# Recognizing a helical face of a hemerythrin-like protein

The site on this hemerythrin-like domain-containing protein from Eubacteriales posed a problem of mixed chemistry. Glycine, alanine and branched hydrocarbon side chains lay among amides and charges of both signs, so a binder had to cover nonpolar surface while accommodating polar groups that would otherwise face water.

Target sequence: MYIDNLKRQHTEIYSSIKMLKGFIDKKMSEEDYAEMAKTVSVLAGILKVHLQSEDKFLYPELLKNKDEAISNMAKEYIDDMGNIGKKFEEYKNKYNTKIKVCDNVLSLKKDTEEVLNLLVNRLNKEDKALYPLIN

Starting minibinder: MEDFLEEYVEKVLEPSEDEISDEELDEMEPKVRKLADKFANPDSDDDQDIRYGAYVLLYAVKDIKELRKQ

A model of the two together, with the target as the first chain:
């Protein structure tokens, strides 16, 4: 099972989250808009690979688990992952160029905080509740 | 979209009996980095889709190489 690899992917996701929070907490220049848009696209790429890794290697095995508490938790997390994936894709499409960040600066902080809070909550649940059950 | 992006994305991300080889990773990585550089400042949704696909592949290459070291 690829648990150590999934945890490594979590650290890289947290790193991107920290960078995005840094942008919305300061007065941004045009260069900052471009760097934020790049960071959004980088995080989107990491998330695509991470969610595919979980779908491919983690959740099929958890769904086969004979302990109903574990398999029911896996079903719940799969449903939640679909919602978070859709929310992040919408966020990415709104902020993935310098011009889009600039044009949507009034909604930027709220939208970023909402999507990043969803991600952090999911990663924490995986780290604390789900991943320990596998090892 | 650039002609090889979709092929590599399917090879790297989709379930398959064939795993991507180390040689294919080494061939793909410089092509994808050049593409990411070319589209570093996208002006259109099509250009941003290319940059996004390049970032997916660059991370996937890094991830696979890390996994294979262990």
């Amino acid at each position: 099972m690829y648990i150590d690899n999934l945890k490594r992917q979590h650290t890289e996701i947290y790193s991107s989250i920290k960078m995005l929070k840094g942008f919305i907490d300061k007065k941004m220049s045009e260069e900052d808009y471009a760097e934020m848009a790049k960071t959004v696209s980088v995080l989107a790429g990491i998330l695509k690979v991470h969610l595919q890794s979980e779908d491919k290697f983690l959740y099929p095995e958890l769904l086969k688990n004979k302990d109903e508490a574990i398999s029911n938790m896996a079903k719940e997390y799969i449903d939640d992952m679909g919602n978070i994936g859709k929310k992040f894709e919408e966020y990415k499409n709104k902020y993935n160029t310098k011009i889009k960040v600039c044009d949507n600066v009034l909604s930027l902080k709220k939208d970023t905080e909402e999507v990043l809070n969803l991600l952090v909550n999911r990663l924490n649940k995986e780290d604390k509740a789900l991943y320990p059950l596998i090892n | 979209m650039e002609d090889f992006l979709e092929e590599y994305v399917e090879k790297v991300l989709e379930p398959s009996e064939d795993e991507i080889s180390d040689e294919e990773l080494d061939e793909m990585e410089p092509k994808v980095r050049k593409l990411a550089d070319k589209f570093a400042n996208p002006d259109s949704d099509d250009d941003q889709d290319i940059r996004y696909g390049a970032y997916v592949l660059l991370y996937a290459v890094k991830d696979i190489k890390e996994l294979r070291k262990q």

The 70-residue binder met the site mainly through its third helix. All structures and effects described here were computed, and none was confirmed by experiment. Each mutant was made from and compared with the incumbent, the best design up to that point.

## Along the third helix

D45Y+R51Y replaced binder D45, which formed a salt bridge with target K100, and binder R51, which hydrogen-bonded to the backbone of target N96. The mutant was expected to reduce affinity greatly. The binder shifted, with Y45 against target T97 and Y51 lacking a steady partner. Tyrosines probably could not reproduce the interactions of the charged groups.

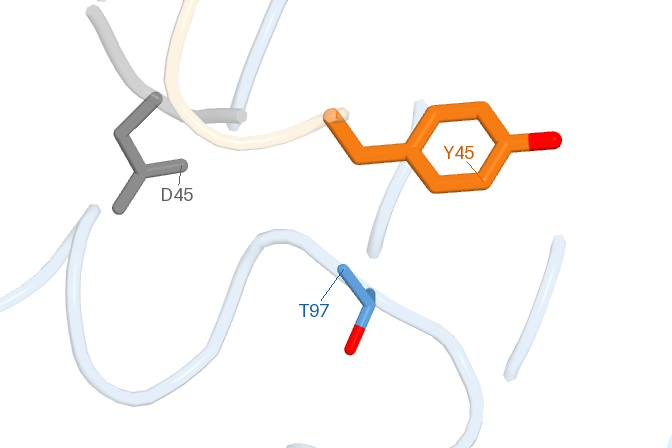
D45Y near target T97, with the old binder laid onto the new pose (old side chain gray, new one orange, target blue). Here and below, any dashes link polar atoms that lie close in one sampled model; the discussion ignores those that don't recur across predictions.

In mid-helix, binder V56 rested on target G45 and K48, while binder Y59 lay against target Q9, E12, I46 and V49 and hydrogen-bonded to E12. V56Y+Y59T was expected to reduce affinity sharply. No reliable complex emerged, though crowding at position 56 and lost aromatic surface at 59 were plausible causes.

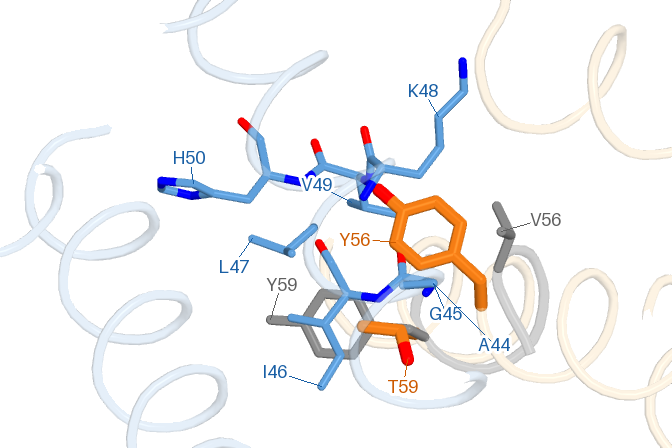
V56Y+Y59T laid onto the earlier pose, near target G45, I46, K48 and V49.

Y52F+Y55G altered binder Y52, which touched target A44 and K92, and binder Y55, which covered target K38, S41 and V42. A large reduction in affinity was expected, and the binder's placement became uncertain. Glycine removes packing surface and tends to destabilize helices, but its effect could not be separated from that of phenylalanine.

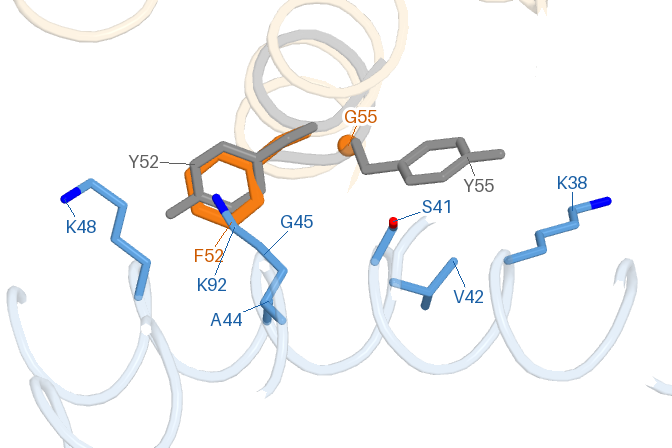
Y52F+Y55G beside target K38, S41, V42, A44 and K92.

## The polar patch around target R8 and the adjoining surface

Y59M+D63Q changed the ring over target I46 and V49 along with binder D63, which hydrogen-bonded to target N5 and Q9 and paired with target R8. Expected affinity fell steeply. There was no dependable structure to inspect, but methionine lacks tyrosine's hydroxyl and glutamine lacks a charge, so both may have cost polar interactions.

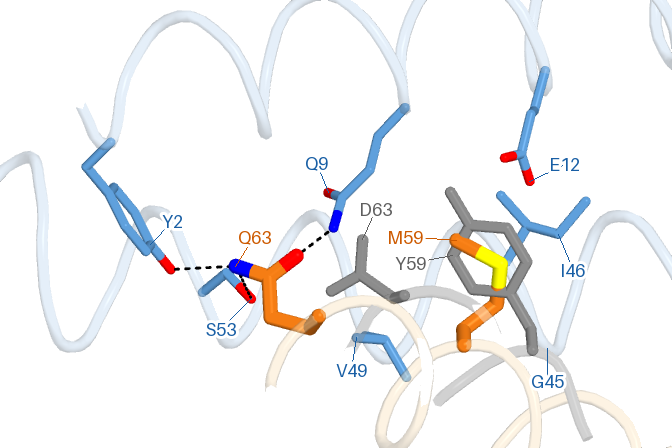
Y59M+D63Q among target Q9, E12, I46 and V49.

Binder A60 only grazed target V49. A60M+D63S enlarged it while removing the carboxylate facing target N5, R8 and Q9, and was expected to reduce affinity. Binder M60 settled against V49, but S63 scarcely reached the target, and several contacts elsewhere disappeared. The added packing apparently did not repay the lost polar network.

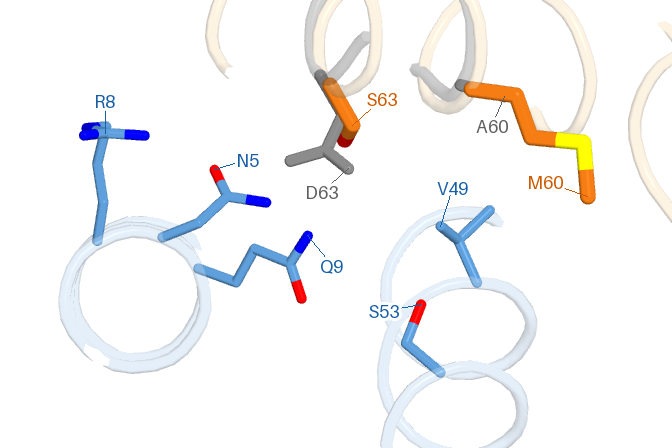
A60M+D63S with target N5, R8, Q9 and V49.

L13F+D63E lengthened the same aspartate and replaced binder L13, a first-helix residue lying against target K48. The pair was expected to reduce affinity substantially and gave no trustworthy binding geometry. Preserving the charge was insufficient here, perhaps because glutamate overshot its partners or phenylalanine was too bulky.

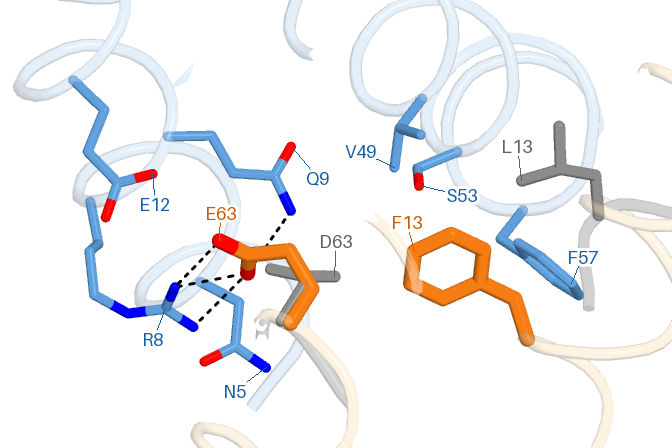
L13F+D63E near target N5, R8, Q9, V49 and F57.

Target E12 accepted a hydrogen bond from binder Y59 and formed a salt bridge with binder K62. Y59W+K62Q changed both, and a severe reduction in affinity was expected. The complex could not be modelled with confidence. The substitutions may have left E12 without suitable partners.

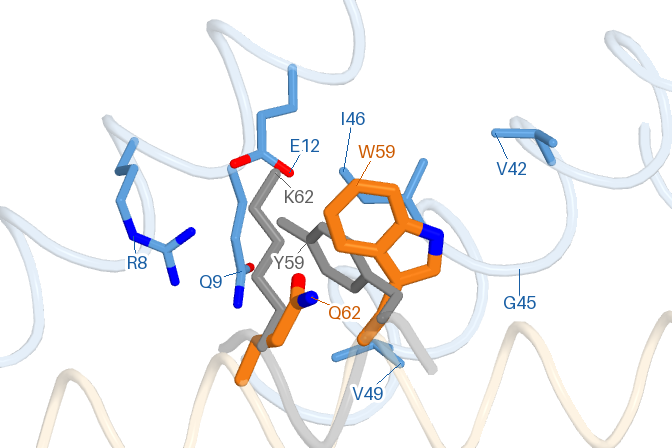
Y59W+K62Q around target Q9, E12, I46 and V49.

## The lysine-bearing surface and the ends of the site

D45M+V56D removed the binder charge facing target K100 and placed one where valine had touched target G45 and K48. This mutant was expected to reduce affinity greatly, and its orientation was unresolved. Either losing the salt bridge or stripping water from a carboxylate pressed against G45 could have been responsible.

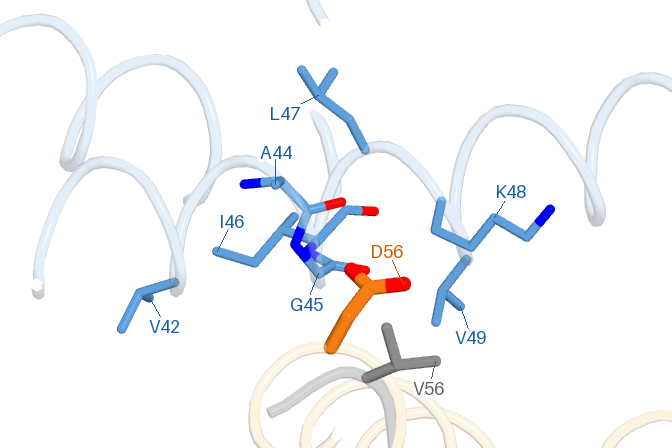
V56D laid onto the earlier pose, beside target A44, G45, K48 and V49.

Y52E+L67M exchanged the tyrosine on target A44 and K92 and the leucine on target N5. It was expected to enhance affinity and became the incumbent. Binder E52 stayed against K92 and gained a salt bridge to it, despite the nearby negative charge of target E89, while binder M67 retained the N5 contact. The ion pair was a likely contributor, although neither substitution was tested alone.

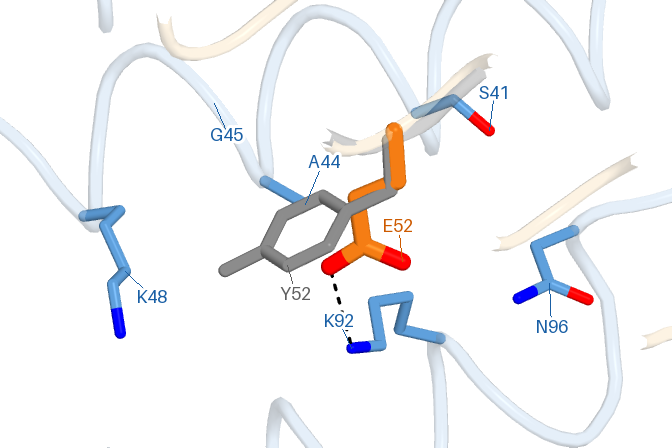
Y52E with target A44, K48, K92 and N96.

In this incumbent, binder R51 leaned on target K38 as well as bonding to the target's N96 backbone. R51E+E52L, which also replaced the new partner of target K92, was expected to reduce affinity sharply. Binder E51 hydrogen-bonded to target S41 and N96, and L52 touched target A44. However, binder Q48 lost its hold on S41 and N96, suggesting that the new bonds displaced existing contacts while the K92 bridge went unreplaced.

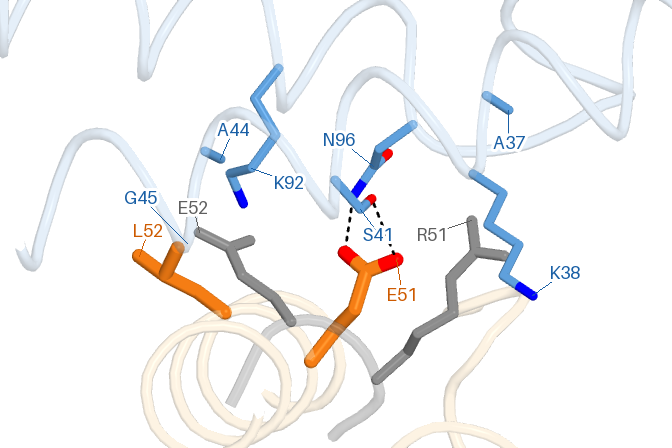
R51E+E52L among target K38, S41, A44, K92 and N96.

N41L+Q48H altered a binder loop residue that brushed target A34 and the glutamine that hydrogen-bonded to target S41 while resting on N96 and T97. Expected affinity dropped far below the incumbent's. Binder L41 found no lasting contact, and H48 retained only N96, although binder P42 now met A34. Histidine probably could not reproduce the amide's hydrogen-bond geometry.

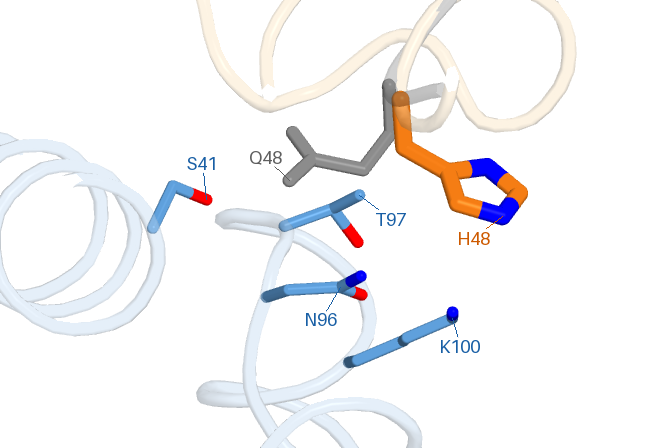
Q48H beside target S41, N96, T97 and K100.

On the binder's first helix, L13 touched target K48 and V49, and E14 skimmed target Q52. L13I+E14K was expected to leave affinity essentially unchanged and was not retained. Binder I13 lay against Q52 instead, while K14 had no steady partner, suggesting an even exchange of peripheral contacts.

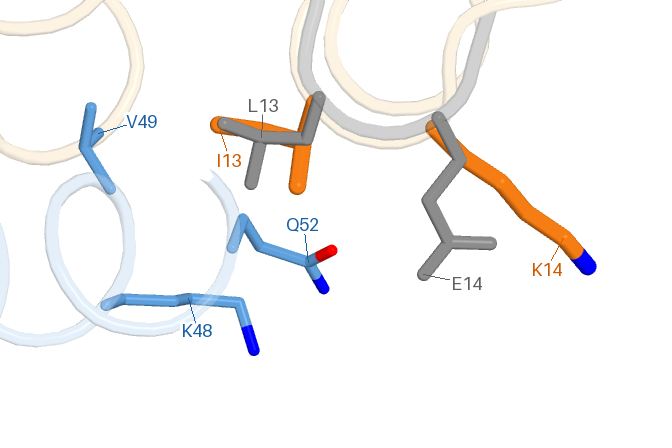
L13I+E14K near target K48, V49 and Q52.

D63Y+E66R replaced the aspartate engaging target N5, R8, Q9 and V49 and the glutamate resting on R8. It was expected to reduce affinity heavily. Binder Y63 covered N5, Q9 and V49 without the former hydrogen bonds or salt bridge, and R66 brought positive charge beside R8. Repulsion probably compounded the lost polar bonding.

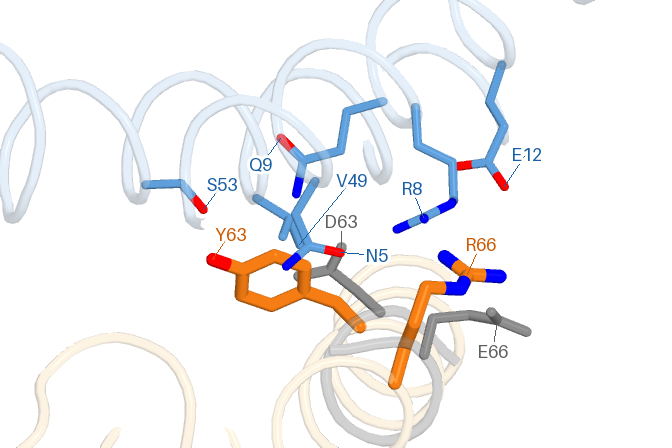
D63Y+E66R facing target N5, R8, Q9 and V49.

## Around target S41 and G45

Q48S+Y55G shortened the glutamine on target S41, N96 and T97 and removed the ring over target K38, S41 and V42. A large loss of affinity was expected. Binder S48 hardly reached N96 and T97, and G55 made no persistent contact. Both mutants containing Y55G fared poorly, consistent with a need for the ring, though each carried another substitution.

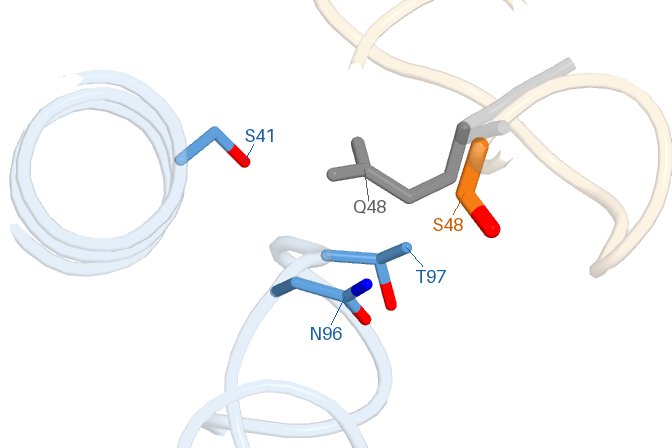
Q48S with target S41, N96 and T97.

P15A+V56T changed a binder loop proline at the fringe of target K56 and the valine on target G45 and K48. The mutant was expected to enhance affinity, and both substitutions were carried forward. Binder A15 and T56 kept their predecessors' contacts, while binder E52 gained packing on target A44. Threonine offers valine's shape with added polarity, but the contacts did not clearly explain the gain.

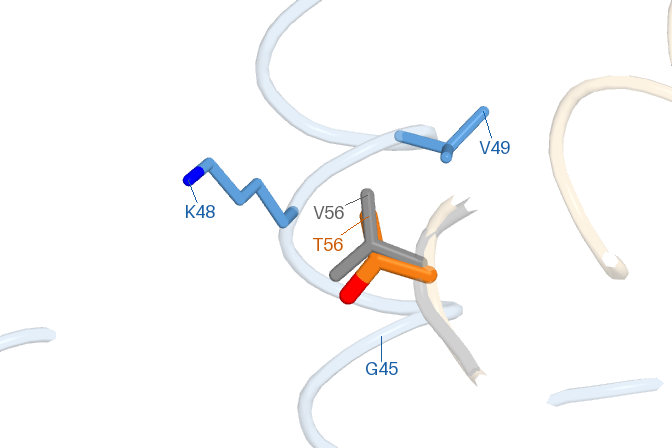
V56T against target G45, K48 and V49.

R51P+Q70V replaced the arginine on target K38 and N96 and the binder's terminal glutamine, which lightly touched target M1 and D4. It was expected to reduce affinity severely. Neither new residue held a contact, binder D45 lost target K100, and binder Q48 lost target S41 and N96. Proline may have distorted the start of the third helix.

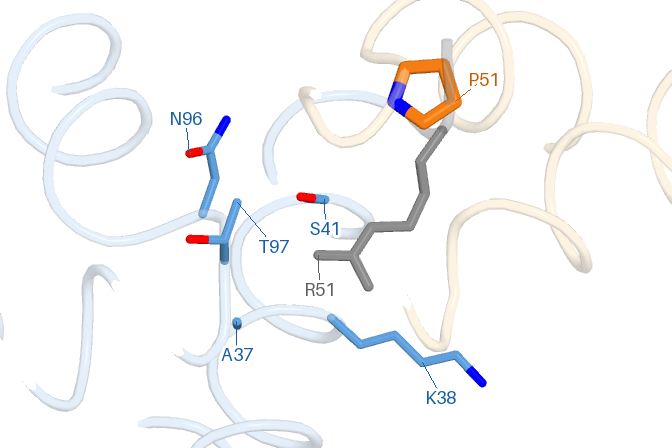
R51P near target K38, S41, N96 and T97.

P42I+R51F changed that arginine together with a binder loop proline that grazed target T97. A reduction in affinity was expected. Binder I42 had no stable partner, while F51 lay on target K38, S41 and V42. Binder Y55 lost K38 and S41, suggesting that the rings competed for one surface. The hydrogen bond to target N96 and binder K62's bridge to target E12 also vanished.

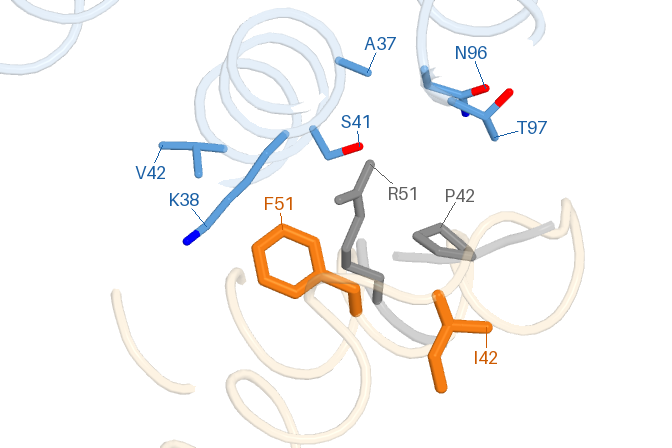
P42I+R51F among target K38, S41, V42, N96 and T97.

## The interface as a whole

The best design carried P15A+Y52E+V56T+L67M. Its interface was confidently predicted, and the substitutions together were expected to enhance affinity greatly over the start.

Final sequence: MEDFLEEYVEKVLEASEDEISDEELDEMEPKVRKLADKFANPDSDDDQDIREGAYTLLYAVKDIKEMRKQ

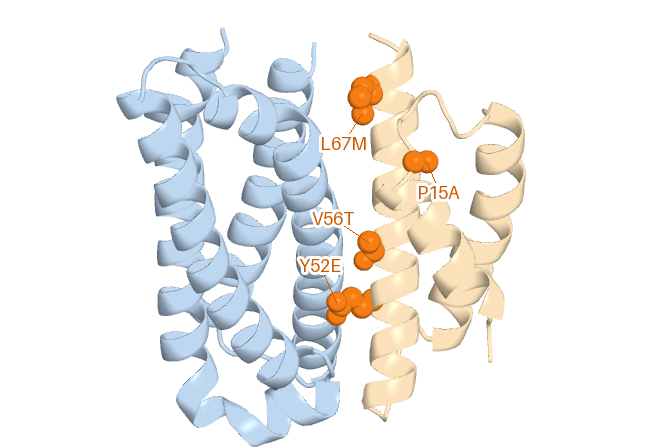
The final complex, with the target pale blue, the binder pale orange and side chains differing from the start as orange spheres.

The predictions favored a helix with a close-fitting center and complementary polar ends. Binder Y55 and Y59 covered target V42, I46 and V49, with compact T56 over target G45. At one end, binder D45 and E52 paired with target K100 and K92, while binder Q48 and R51 hydrogen-bonded to target S41 and the N96 backbone. At the other, binder K62 met target E12, the short carboxylate of D63 engaged target N5, R8 and Q9, binder E66 lay beside R8, and flexible M67 rested on target Y2 and N5.

Because substitutions came in pairs, preferences at single positions remained inferences. Within that limit, the predictions disfavored replacing the binder's central tyrosines, putting bulk or negative charge at 56, introducing glycine or proline into the binding helix, placing positive charge beside target R8, and trading established hydrogen bonds or salt bridges for nonpolar contact.